Mutating a minibinder against CbiX

The target is the bacterial cobalamin biosynthesis protein CbiX.

Target sequence: MNALIVVAHGSRNKKSAQQVAALCQKISEKAQNKFDLVVHAFLQFASPLLGETIDDLVQRGARRVIVFPLFIAAGSHLLEDIPEAVETAGKTYPGVTFSITRHLGGIEALEDIIVHEVMTDVNFRE

Starting minibinder: SFDSLSPAAKKELAREILEESKRFSPRFEAIAESTDSETTSTLATIAAAEADAAISILEDLLNDDDDDIDDDSTGQLELARLILQALQ

Modelled complex:
Amino acid sequence: MNALIVVAHGSRNKKSAQQVAALCQKISEKAQNKFDLVVHAFLQFASPLLGETIDDLVQRGARRVIVFPLFIAAGSHLLEDIPEAVETAGKTYPGVTFSITRHLGGIEALEDIIVHEVMTDVNFRE
Amino acid sequence: SFDSLSPAAKKELAREILEESKRFSPRFEAIAESTDSETTSTLATIAAAEADAAISILEDLLNDDDDDIDDDSTGQLELARLILQALQ
Repeated sequence: MNALIVVAHGSRNKKSAQQVAALCQKISEKAQNKFDLVVHAFLQFASPLLGETIDDLVQRGARRVIVFPLFIAAGSHLLEDIPEAVETAGKTYPGVTFSITRHLGGIEALEDIIVHEVMTDVNFRE
Repeated sequence: SFDSLSPAAKKELAREILEESKRFSPRFEAIAESTDSETTSTLATIAAAEADAAISILEDLLNDDDDDIDDDSTGQLELARLILQALQ
């Protein structure tokens, strides 16, 4: 079983948490032949937390867990908190493979997508 | 670097970033709800969520009255500033 965790910073704003969950659902629909499960987690301020989410997925039979940081900006969460949580999980569950992707802001395709959106607006000018 | 700022200067910067984040969050939320572009809606949703994260971080930082700004608080302030900078 392959699982994807979309990790957000978290906030006390419940609408923001619901919007992250809705985005995760859209990703799940697009990735249904690549991942058996797509779930979200937060680092602080909102549930579920990343550690709880990892434990739940392993109990549900996940053998490969991929963590995608939904961050435009990098900081202590990206450089310390997520790697530490994943390392701890790897030691706790040695039969499970854990990996961390690039964060959203570090993906070169994001720059291409932004340029593409700008070029699409050129149709309005013509 | 933020490490060169005095504790008072760091708090003033935090207040400025907090105010800007409070302006950006509802603007990105409105864009996400009104745009016809799925790509723009997704990016605006993420931007609003990051602005909300910055708000929560900075409210906690500013709510600590006995504040020798330590390494964790400086890191959280830098994270909030990077979030705001990326959102413009």

The structures and binding changes here are all computed from modelled interfaces, not measured.

Round one makes G75A in the binder's third helix, and the result is expected to be a stronger binder. Neither glycine nor alanine holds a steady target contact here. Alanine favors a helix more than glycine does, so the benefit may be indirect. Elsewhere, the target's His9 trades contact with binder Glu50 for contact with binder Ile57. This becomes the best design so far.

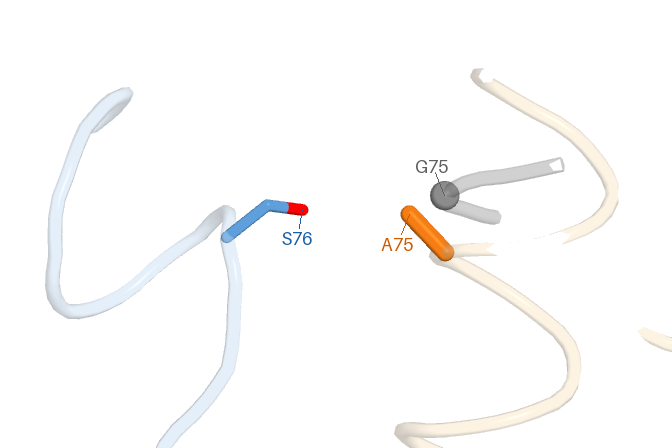
G75A near target Ser76, with the old side chain gray, the new one orange and target residues blue. Throughout, dashed lines are the polar contacts of just the one model drawn; some don't hold up in repeat predictions, and the text doesn't count them.

Round two tries E50D+A53L+E59Y in the second helix, which is predicted to weaken binding sharply. Beforehand, binder Glu50 hydrogen bonds to the backbone of target Ile72, Ala53 rests against target His9, and Glu59 forms a salt bridge with target Arg12. The variant has no reliable docked position. Leucine may crowd His9, and tyrosine lacks the charge to pair with Arg12, but the effects cannot be separated. All are dropped.

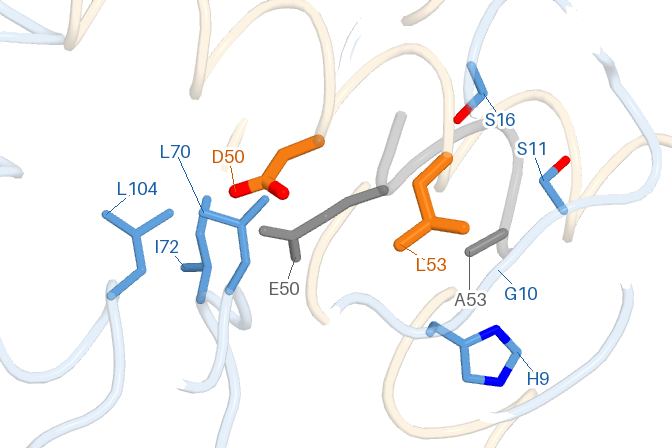
E50D and A53L among target residues including His9, Leu70 and Ile72.

In round three, E29D+A49I+E50D+D64A is predicted to improve binding. Binder Asp29, in the first helix, forms a salt bridge with target Lys15 and a hydrogen bond with Gln19, residues the glutamate only brushed. Ile49 lies against target Gln19 and Val20, plausibly covering greasy surface that alanine hardly reached. Asp50 gives up contact with target Phe71 but keeps the backbone hydrogen bond to Ile72, so E50D alone is unlikely to explain round two. Loop position 64 stays clear of the target, while binder Gln76 gains a hydrogen bond to target Gln44. The mutations share the credit, and all are kept.

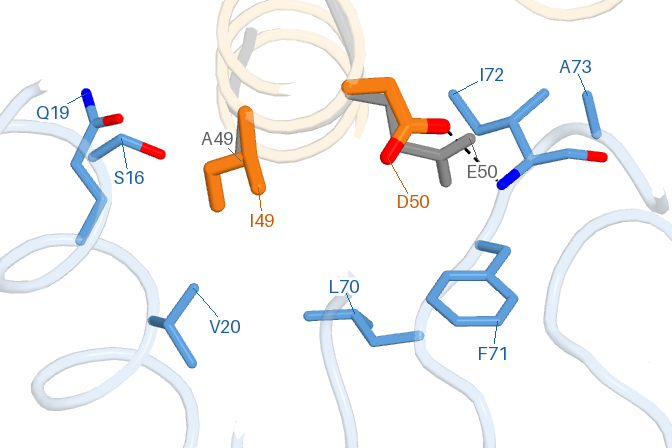
E50D and A49I with target residues including Gln19, Val20 and Ile72.

Round four, A75S, is predicted to leave binding about the same. Serine touches target His77 where alanine had no lasting contact, but an extra contact need not bring a benefit. Ala75 stays.

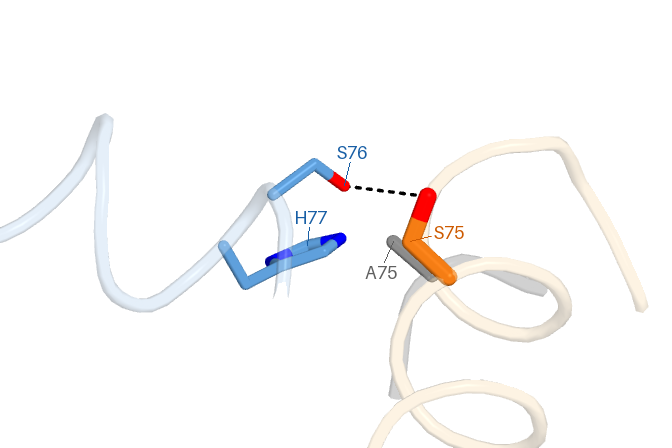
A75S beside target Ser76 and His77.

D52N+E59Y+A75V comes in round five and is expected to hurt badly. Binder Asp52 had hydrogen bonded to target Asn13 and touched Ser16, while Glu59 paired with target Arg12. The model cannot place the variant with confidence. Removing negative charge near Arg12 could matter, as could putting valine, a poor helix former, at position 75. None is kept.

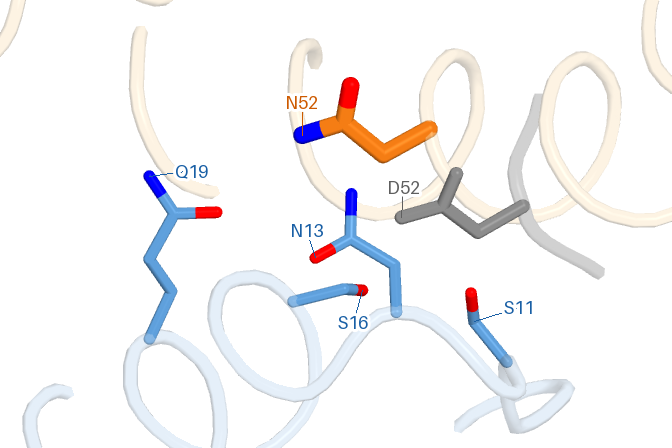
D52N with target Ser11, Asn13, Ser16 and Gln19.

Round six brings L43K+A47F+S56R, expected to make a much weaker binder. Binder Leu43 had met target Leu110, Ala47 had grazed target Ile72, and Ser56 had nestled against target Ser11 and Phe45, hydrogen bonding to the Arg12 backbone. No trustworthy complex emerges. Lysine brings charge to a hydrophobic contact, and arginine brings bulk and like charge close to Arg12, so either could be responsible. The set is discarded.

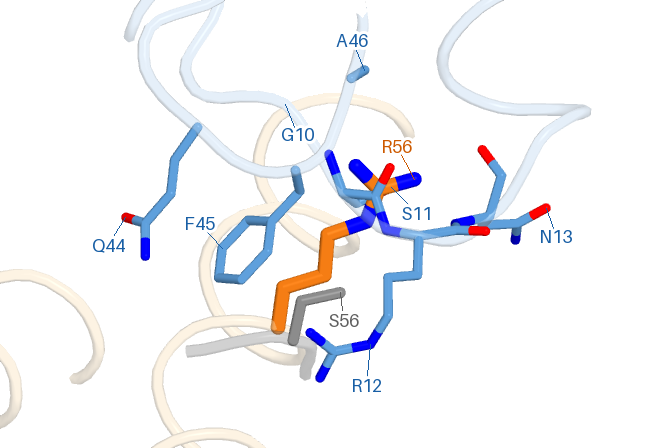
S56R, overlaid on the earlier design's pose, with target residues including Ser11, Arg12 and Phe45.

With D29S+T45Y+D60F+Q76N, round seven is predicted to diminish binding greatly. The mutations remove the binder charges that paired with target Lys15 and Arg12, enlarge the threonine lying against target Gln19, and shorten the glutamine that reached target Gln44. The new arrangement is too uncertain to read, though the lost charge pairs are reasonable suspects. The best design so far stands.

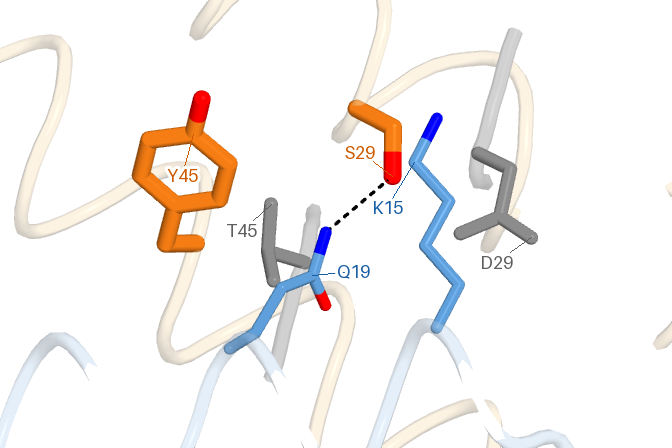
D29S and T45Y next to target Lys15 and Gln19.

Round eight tests T42R+A47L+S56L+E59W, which is predicted to impair binding severely. Binder Thr42 and Ala47 had only skimmed target Leu23 and Ile72, respectively, while Ser56 and Glu59 both engaged target Arg12. Every replacement is larger, and the variant finds no convincing fit. Crowding at the target's Arg12 loop is one possible reason. Nothing carries forward.

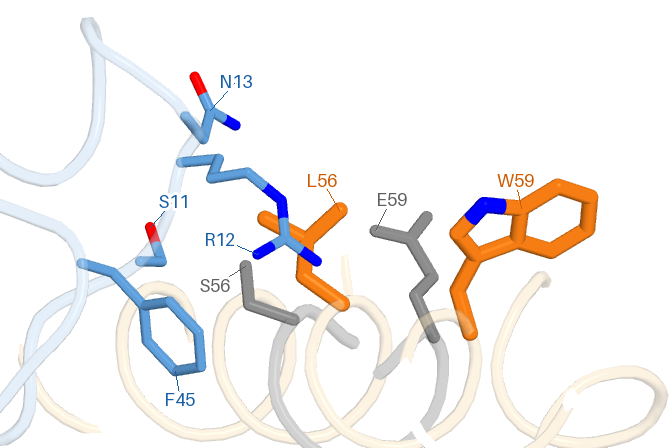
S56L and E59W, superimposed on the earlier design's pose, with target Ser11, Arg12, Asn13 and Phe45.

Q76L, in round nine, is expected to make little difference. The binder loses its hydrogen bond to target Gln44, and leucine makes only glancing contact with target His9, Gln44 and His77. That bond therefore looks dispensable, although Gln76 is retained.

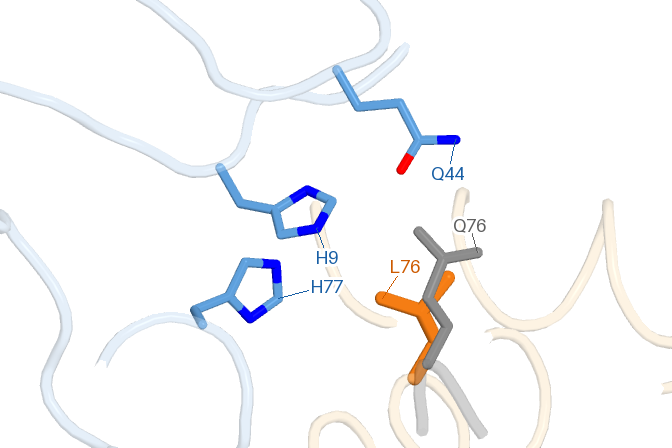
Q76L with target His9, Gln44 and His77.

Round ten combines D52Y+S56L+I83M and is predicted to weaken binding a great deal. Binder Asp52 and Ser56 had hydrogen bonded to the target's loop at Asn13 and Arg12, while Ile83 lay just within reach of target Ala73. The variant's placement is unresolved. Bulky side chains probably suit that close polar fit poorly, and the mutations are set aside.

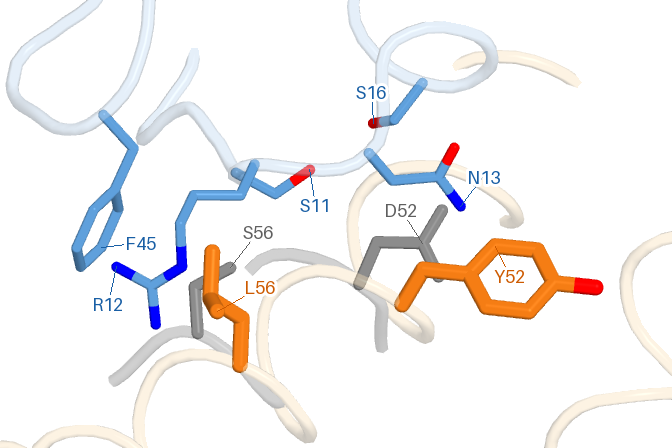
S56L and D52Y, laid over the earlier design's pose, with target residues including Arg12, Asn13 and Ser16.

In round eleven, A53N+S56W+Q76W+I83Y is expected to hurt considerably. Binder Ala53 against target His9 becomes larger and polar, and large rings replace the residues facing target Phe45, Gln44 and Ala73. No dependable binding mode results, and the set is dropped. Every replacement of Ser56 so far has been bigger and has accompanied a steep predicted loss, suggesting limited room, though none was made alone.

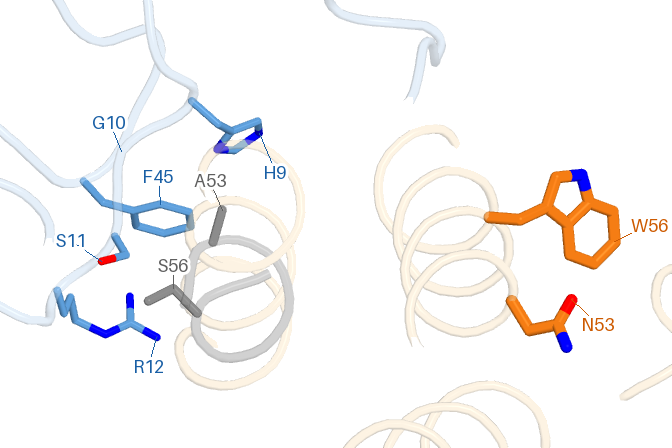
A53N and S56W, placed on the earlier design's pose, with target residues including His9, Arg12 and Phe45.

Round twelve makes L43D, which is expected to give a far weaker binder. The leucine had formed a hydrophobic contact with target Leu110, and with aspartate the model no longer settles on a complex. Burying a charge against leucine is costly, which would also fit the lysine in round six. Here the loss traces to a single mutation, and Leu43 stays.

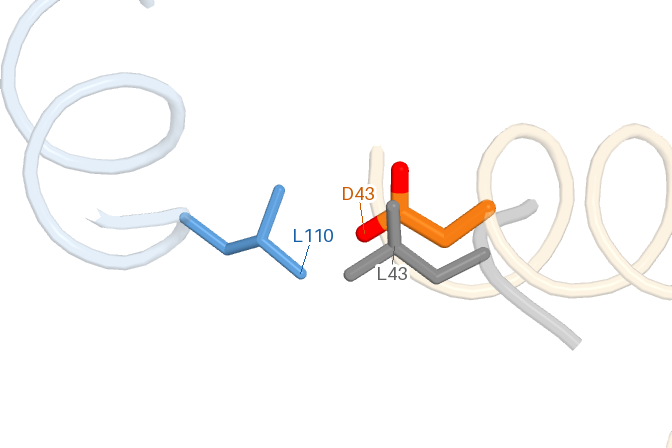
L43D, overlaid on the earlier design's pose, beside target Leu110.

E33A+I49L+D60P, in round thirteen, is predicted to diminish binding substantially. Binder position 33 has no steady contact either way. Leu49 keeps target Val20 but exchanges Gln19 for Ser16. Pro60 loses the aspartate's salt bridge with target Arg12 and its contact with Phe45. Binder Asp52 also loses close contact with target Asn13 and Ser16, as does binder Ile57 with target His9. Proline may distort the helix, which would explain these wider losses. None is adopted.

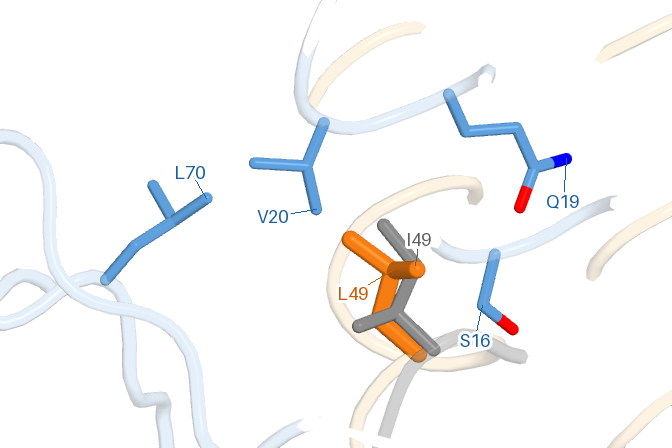
I49L with target Ser16, Gln19, Val20 and Leu70.

Round fourteen tries A86K in the third helix, with essentially no predicted change in binding. A faint contact with target Ile72 disappears. Binder Asp50 gains a hydrogen bond to the backbone of target Ala73, while binder Gln76 loses its bond to target Gln44. Position 86 seems peripheral, and alanine remains.

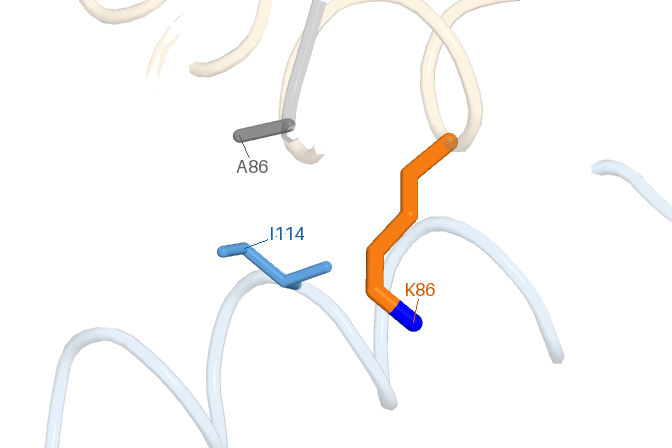
A86K near target Ile114, with the old binder laid onto the new pose.

In round fifteen, F28Y+A47Y+R81F is predicted to boost binding. Binder Tyr47 lies against target Ile72, which alanine hardly reached, while positions 28 and 81 have no steady target contact before or after. Binder Leu79 takes over from Ile57 at target His9, and binder Glu59 loses its salt bridge with target Arg12. The ring covering Ile72 is a plausible contributor, though it is not isolated. The earlier losses with phenylalanine and leucine at position 47 may therefore have come from their companion mutations. All these changes are kept.

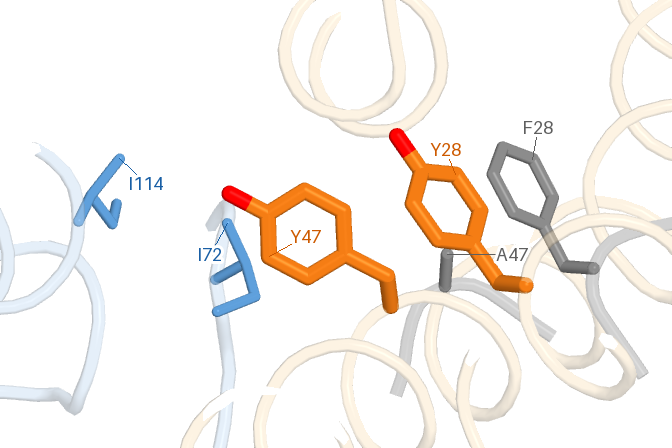
A47Y and F28Y with target Ile72 and Ile114.

Round sixteen, S1G, is expected to neither help nor hurt. Neither residue at the binder's N-terminus holds a contact with the target, and serine is retained.

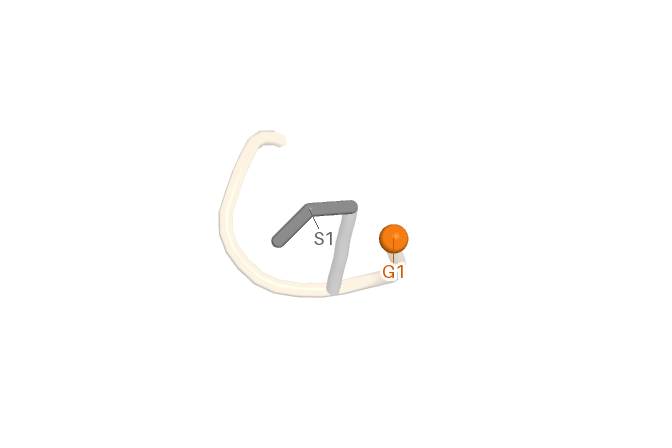
S1G, with no target residue close enough to be drawn.

The best design overall comes from round fifteen and carries F28Y+E29D+A47Y+A49I+E50D+D64A+G75A+R81F. It has a confidently modelled interface and is expected to be a much stronger binder than the starting design.

Final sequence: SFDSLSPAAKKELAREILEESKRFSPRYDAIAESTDSETTSTLATIYAIDADAAISILEDLLNADDDDIDDDSTAQLELAFLILQALQ

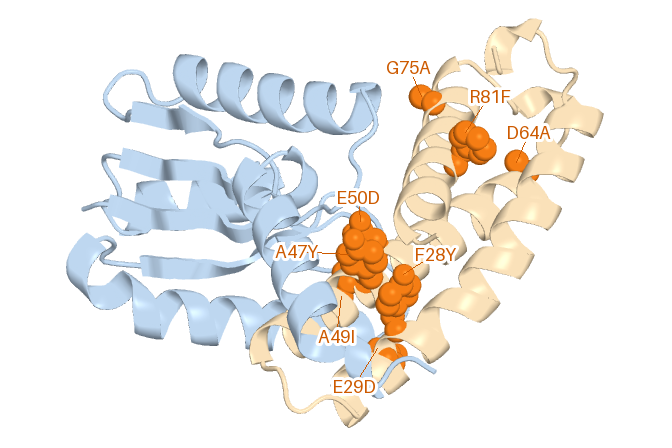
The whole final complex, with the target pale blue, the binder pale orange and side chains that differ from the start as orange spheres.

Against CbiX, the predictions favor a binder whose second helix carries most of the interface, with hydrophobic side chains facing the target's greasy surface. Binder Leu43 meets target Leu110, Ile46 meets Leu23, Leu70, Ile72 and Leu104, Tyr47 covers Ile72, Ile49 reaches Val20, and Ile57 meets Phe45. Only Leu43 was tested alone, and Ile46 and Ile57 were never varied.

Around these, the predictions favor acidic side chains: binder Asp29 for target Lys15 and Gln19, Asp50 for the backbone of Ile72 and Ala73, Asp52 for Asn13, and Asp60 for Arg12. They also favor small residues at binder positions 53 and 56, by target His9 and Ser11, and alanine or serine over glycine at binder position 75. The clearest thing to avoid is charge at binder position 43. Bulk at 52, 53 or 56, aromatic rings at 59, and proline or phenylalanine at 60 also look risky, though that evidence comes only from combined mutations.